The target is a cupin domain-containing protein from Streptomyces: MTAVDLFSSMIRLGPDGDARAEERRMSPDLDGWTVVTLHVDSDADAHPESWECHTDGEEVMCVLTGAVRVHFRGETDPRDPDGELAARLGPGTACVVPRGRWHRITVEEPSDIMAFARIAGTRMERRTGW

The starting nanobody, numbered sequentially along its chain, is: QVQLQESGGGLVQAGGSLRLSCTTSGFTSDPLISSWFRQAPGEEREFVGAINAWDGGTDYADSVKGRFTISRDNAKNTFYLQMNSLKTEDTAVYYCARLVATSSLLLKTVWGQGTQVTVSS

Predicted complex (target, then binder):
Amino acid sequence: MTAVDLFSSMIRLGPDGDARAEERRMSPDLDGWTVVTLHVDSDADAHPESWECHTDGEEVMCVLTGAVRVHFRGETDPRDPDGELAARLGPGTACVVPRGRWHRITVEEPSDIMAFARIAGTRMERRTGW
Amino acid sequence: QVQLQESGGGLVQAGGSLRLSCTTSGFTSDPLISSWFRQAPGEEREFVGAINAWDGGTDYADSVKGRFTISRDNAKNTFYLQMNSLKTEDTAVYYCARLVATSSLLLKTVWGQGTQVTVSS
Repeated sequence: MTAVDLFSSMIRLGPDGDARAEERRMSPDLDGWTVVTLHVDSDADAHPESWECHTDGEEVMCVLTGAVRVHFRGETDPRDPDGELAARLGPGTACVVPRGRWHRITVEEPSDIMAFARIAGTRMERRTGW
Repeated sequence: QVQLQESGGGLVQAGGSLRLSCTTSGFTSDPLISSWFRQAPGEEREFVGAINAWDGGTDYADSVKGRFTISRDNAKNTFYLQMNSLKTEDTAVYYCARLVATSSLLLKTVWGQGTQVTVSS
């Protein structure tokens, strides 16, 4: 067993309780749960032009360093580009994004984020005004 | 580096059809969204339509629904805009764009250079 660098690998969690490190990639064939870490310096690193959701499960988003805000796309006006503030996350905090809930983040301080998500169900939609 | 190149633009009479192509080179990761935008002189860039690369779902601006269709050929790393029943107000420079993952898994939009479409009456 060798330690892995979470910024150069990702960890796949199998349905039988197995876990393995793999090359980092974003693909519709990534069934099951994946643990991925991201470093973001500013909003430009957080796809500011898009809303994101995961249709195959909830997403756990943890902040290891830094500070970010989580925003949900508005249910009454989904074309509002700002959406609604859902959470502010600093080190040692996390949120659980509901299945299918459209969201984005903004970056208050350069941050390291660890996410647990079912990547194959990822959907992206353009944020109005972008 | 990922690069996009549009082709297929030109002059067409109102009521006619054109097909634009957008070919991606350099980077081989799967895109998440493939989109078309357009910009007429003196105006802001306008969303035309998009296809979600993973499930094939499409979205179109109201002004083009029923007339324009986005399709893709993943084997050729190419997606298309089929424009039918063209109107003079469709005259613009058309741009393709793709939302792709970088090697650090950050999602970034890459833009093409644009292709002119002119619809004459």

All structures and outcomes here come from computer prediction, not from laboratory measurement.

What does W54→R do in the binder's CDR2, where tryptophan lies against target M26, S27, P28, I119, A120 and T122? Predicted affinity decreases sharply from the start, and no reliable binding pose emerges. Arginine probably cannot replace a broad ring between these uncharged loop segments. The start remains the working design.

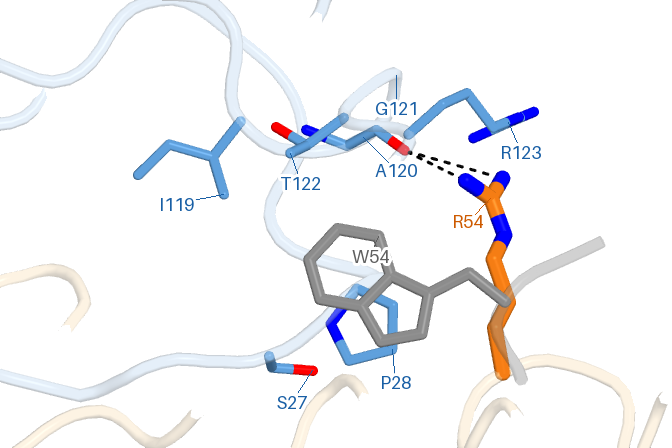
W54→R, with the old side chain gray, the new one orange, and target residues including P28, I119 and T122 blue. Dashes in these pictures mark polar contacts in a single prediction; the text goes by what most predictions agree on, which may be fewer bonds.

How does P31→I + W54→F fare? Binder P31, in CDR1, has no consistent target contact, while W54 spans the loops just described. The design underperforms in silico and cannot be placed with confidence. Phenylalanine may cover too little surface, or losing proline may reshape CDR1.

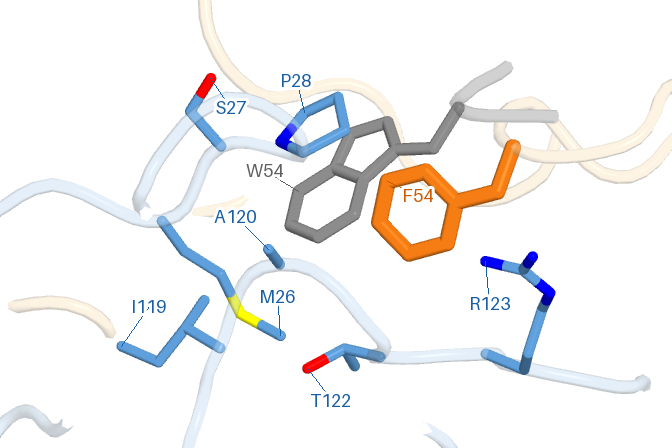
W54→F beside target M26, P28, I119 and T122.

What follows from N52→Q + L99→Q? In CDR2, N52 only grazes target R123 and M124, while L99 in CDR3 rests on that same methionine. The pair falls far below the working design in silico, leaving the pose uncertain. A polar amide may suit M124 poorly, though this design alone cannot separate the mutations.

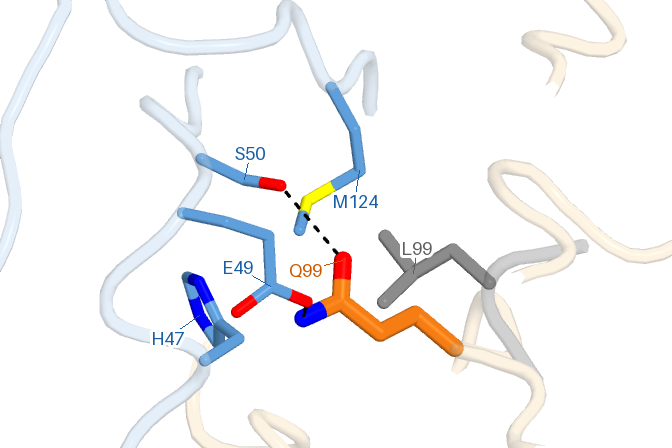
L99→Q near target H47, E49, S50 and M124.

What about N52→Q alone, lengthening the amide that skims target R123 and M124? Predicted affinity increases, and this becomes the working design. Q52 lies against R123 and hydrogen-bonds to the M124 backbone, while binder L32 gains contact with target T122. The extra methylene probably brings the amide within reach of the strand. This also points to L99→Q as the harmful half of the previous pair.

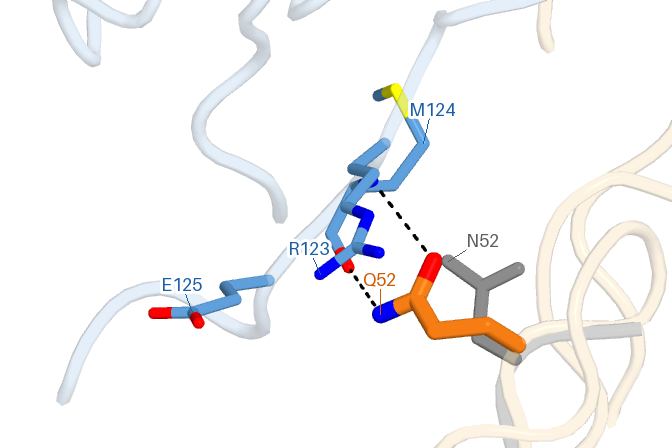
N52→Q alongside target R123, M124 and E125.

How does CDR1 respond to L32→V, given that this leucine touches target M26, T122 and M124? There is a large decrease in predicted affinity, with no dependable pose. Valine is also hydrophobic, but may be too short to reach the methionines.

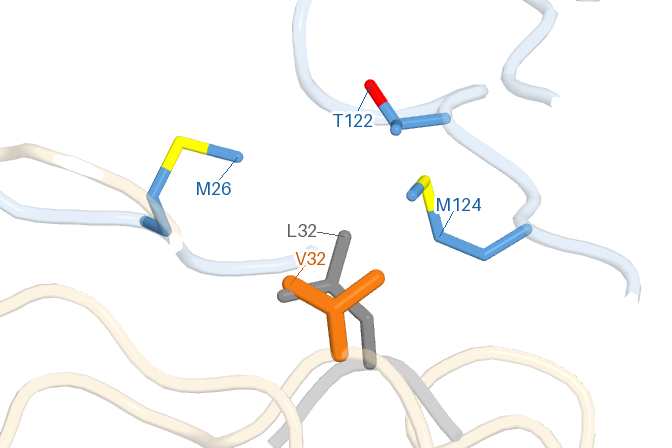
L32→V with target M26, T122 and M124.

What happens with S104→Y in CDR3, where the serine's backbone hydrogen-bonds to target R24? The design underperforms badly in silico, and its placement is unresolved. A bulky ring might disturb the loop shape that presents this backbone.

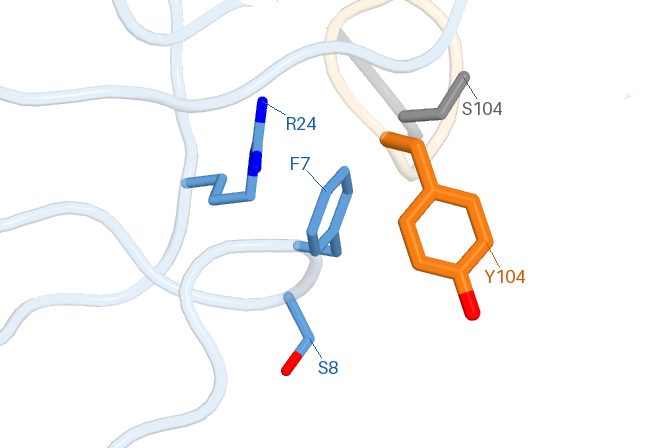
S104→Y near target F7, S8 and R24.

Where does Q52→Y lead, replacing the glutamine that meets target R123 and the M124 backbone? Predicted affinity drops steeply, and no trustworthy complex is modelled. With glutamine ahead of both asparagine and tyrosine, the position seems to need reach from a slender polar side chain.

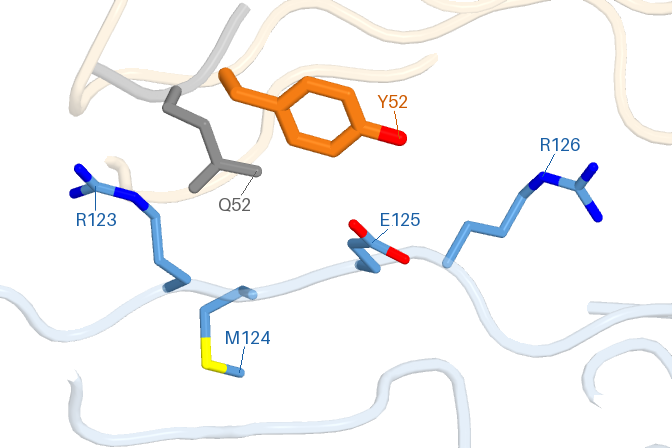
Q52→Y beside target R123 through R126.

What is the effect of I33→N + L105→S? I33 in CDR1 contacts target M124, and L105 in CDR3 leans on target R24 and R25. Predicted affinity decreases. N33 hardly reaches M124, and S105 only brushes target R24, L38, H39 and D45. Binder L106 and L107 pick up target M26, but binder D30, F37 and S104 lose their respective contacts with target P28, R126 and R24. Reduced hydrophobic packing at either mutated site could be responsible.

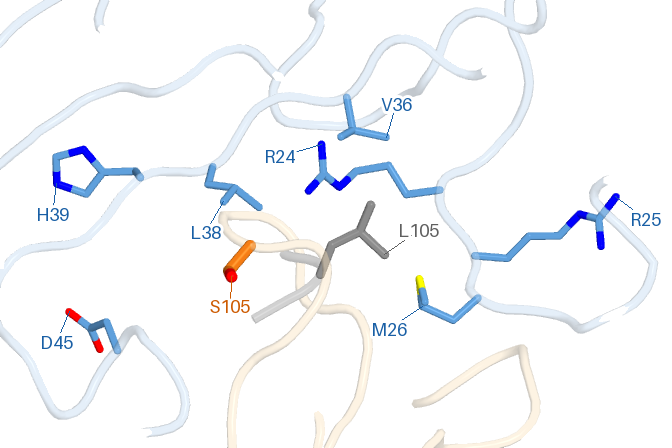
L105→S among target R24, R25, V36, L38 and D45.

How does L106→M compare, at a CDR3 leucine that sits against target L38 and D45? It underperforms by a wide margin in silico. Methionine keeps D45 but not L38, and binder D30 and L32 part from target P28 and T122, respectively. Leucine's branched tip may fit L38 better than a flexible chain does.

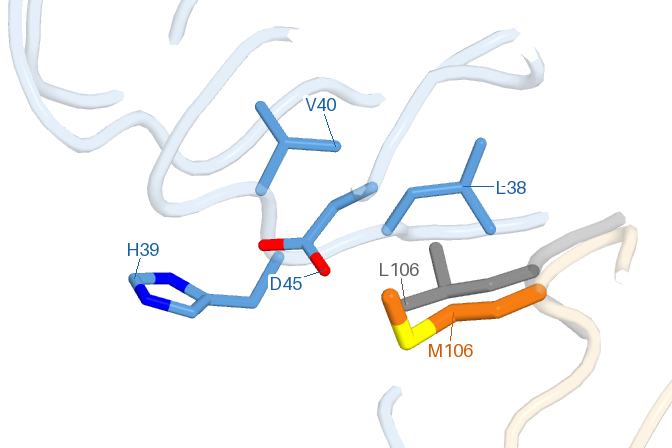
L106→M with target L38, H39, V40 and D45.

And L106→V, at the same spot against target L38 and D45? Predicted affinity again decreases greatly. Valine also retains only D45, and binder L32 loses target T122. New contacts from binder S29 and D30 to target M26, and from binder D55 to target R123, do not compensate. Both replacements miss L38, suggesting that leucine's length and shape matter together.

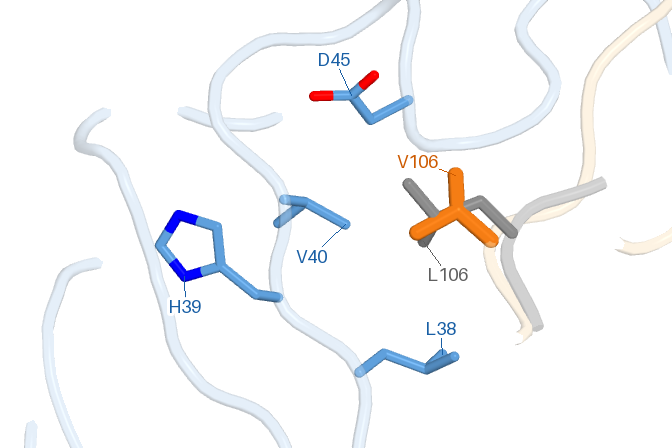
L106→V with target L38, H39, V40 and D45.

What comes of I33→L, rearranging the CDR1 side chain that touches target M124? It outperforms the working design in silico and is carried forward alongside Q52. L33 still touches M124, while binder L32 loses target T122. Leucine may fit the methionine more comfortably, but the contacts do not explain the gain.

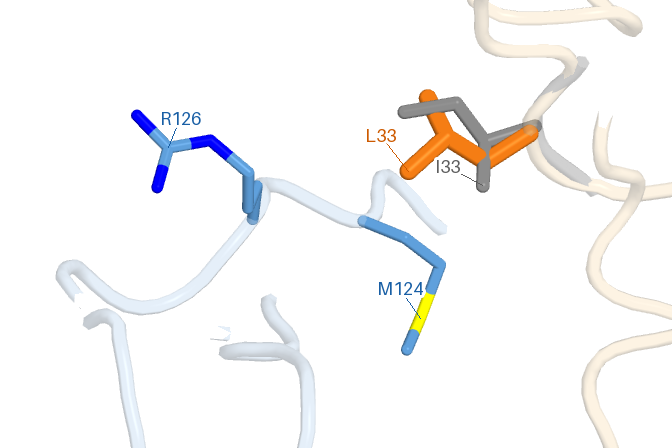
I33→L near target M124 and R126.

What does W54→Q do where the CDR2 ring covers target M26 to P28, I119, A120 and T122? A steep decrease in predicted affinity follows, without a credible pose. As with arginine, a flexible polar chain probably cannot supply tryptophan's flat packing surface.

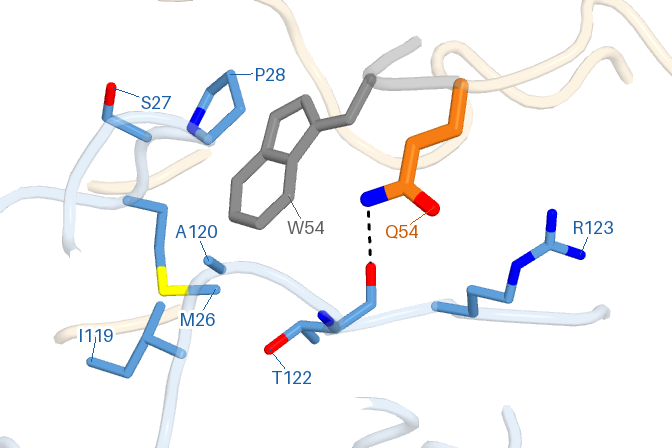
W54→Q beside target M26, P28, I119 and T122.

How does D30→F + G57→D perform? D30 in CDR1 contacts target P28, and G57 in CDR2 scarcely meets target R123. Predicted affinity increases, and both mutations join the working design. F30 lies along target M26, S27 and P28, with a hydrogen bond between its backbone and that of M26. D57 rests against R123 and forms a salt bridge with it. Binder L32 gains target M26, while binder W54 trades target M26 and S27 for G121. Aromatic packing and charge pairing could each help, but neither is tested alone.

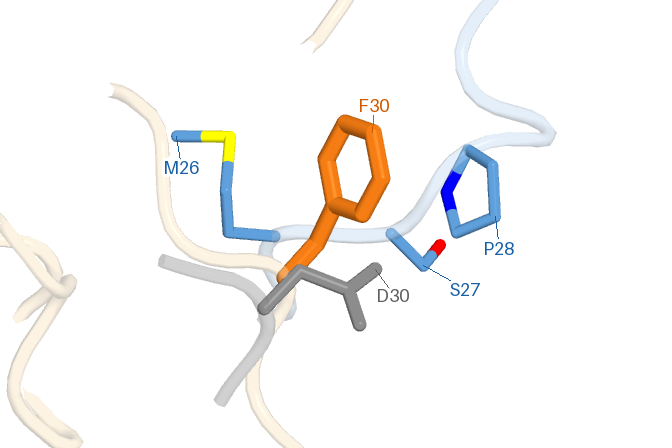
D30→F alongside target M26, S27 and P28.

What about S103→I, at a CDR3 serine in glancing contact with target R24? Predicted affinity is essentially unchanged, so the working design keeps serine. Isoleucine also only skims R24, suggesting that this side chain lies at the edge of the interface.

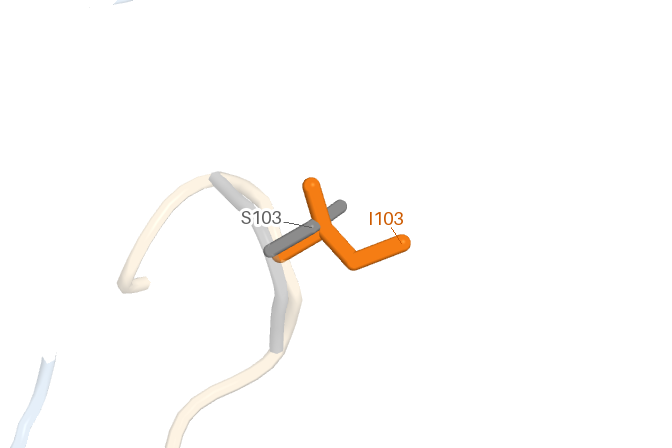
S103→I, with no target residue close enough to be drawn.

What results from A101→I + T109→D in CDR3, where A101 touches target M26 and T109 hydrogen-bonds to target E49? The pair underperforms in silico. I101 keeps M26, while D109 exchanges the E49 bond for a salt bridge with target R126. Binder L99 gains target E49 and R126, and binder L105 trades target R25 for M26. That methionine loses its backbone bond to binder F30 and its contact with binder L32. Crowding around M26, or placing an acid near E49, may outweigh the gains.

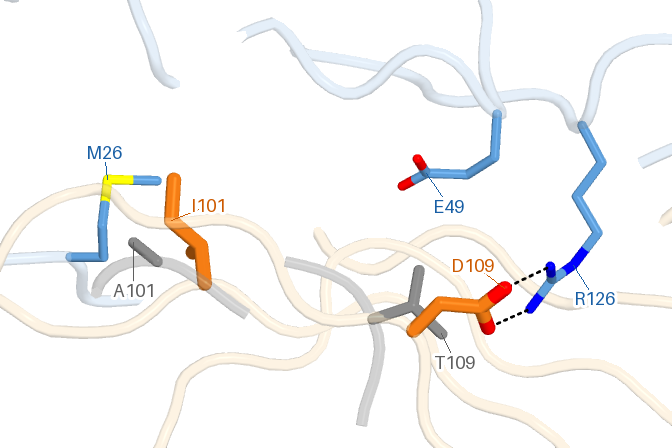
A101→I + T109→D with target M26, E49 and R126.

How does F30→L + L105→I fare, when binder F30 lines target M26 to P28 and binder L105 contacts target R24, R25 and V36? Predicted affinity decreases sharply. L30 keeps S27 and P28 but loses M26, including the backbone bond, and I105 retains only R24. Binder W54 regains target S27, while binder K108 loses its hydrogen bond to the target A44 backbone. Both replacements are hydrophobic, so a poorer fit at either site is the likely cause.

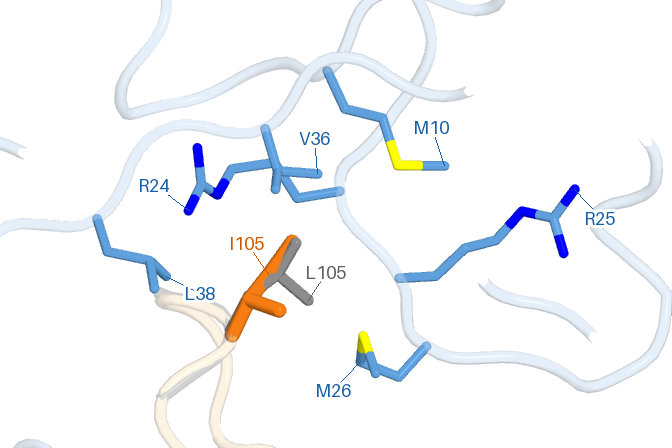
L105→I among target R24, R25, V36 and L38.

What happens with F30→R + L105→H, replacing the same ring on target M26 to P28 and the leucine on target R24, R25 and V36? The design underperforms heavily in silico and yields no convincing pose. These more polar residues may pack poorly, and added positive charge could be unwelcome near the target's arginines, but their separate effects are unknown.

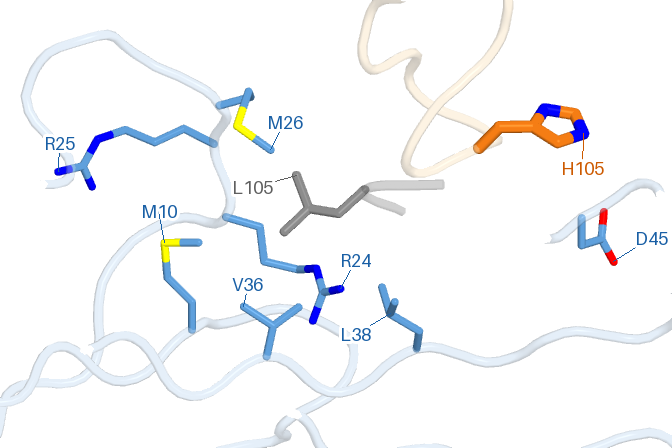
L105→H, laid onto the working design's pose, near target R24, R25, V36 and L38.

The best design overall carries D30→F + I33→L + N52→Q + G57→D. It far outperforms the start in silico, and its interface is predicted with confidence. Its sequence is: QVQLQESGGGLVQAGGSLRLSCTTSGFTSFPLLSSWFRQAPGEEREFVGAIQAWDGDTDYADSVKGRFTISRDNAKNTFYLQMNSLKTEDTAVYYCARLVATSSLLLKTVWGQGTQVTVSS

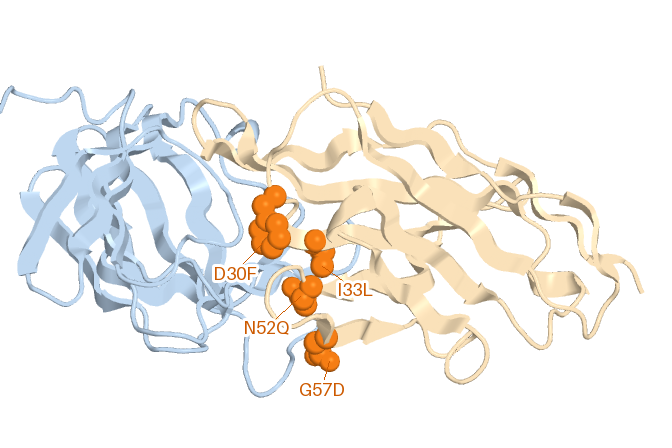
The whole final complex, with the target pale blue, the binder pale orange and the side chains that differ from the start as orange spheres.

The predictions favor a binder that surrounds target M26 and M124 with hydrophobic side chains of the appropriate shape. Binder L32 touches both, L33, L99 and L107 gather on M124, and F30 and A101 meet M26. Tryptophan is preferred at binder position 54, covering target P28 and I119 to T122. Leucines at binder positions 105 and 106 reach target V36 and L38, respectively, and framework F37 and F47 lie against target R126.

Around that packing, the favored design matches the target's polar groups. Binder Q52 reaches the target M124 backbone, and binder D55 and D57 pair with target R123. In CDR3, the S104 backbone bonds to target R24, K108 to target A44 and D45, and T109 to target E49.

The predictions argue against polar replacements at binder positions 54 and 99, tyrosine at 52 or 104, and even conservative swaps such as valine at 32 or valine and methionine at 106. Replacing binder F30, A101, L105 or T109 also looks unfavorable, although that evidence comes only from paired mutations.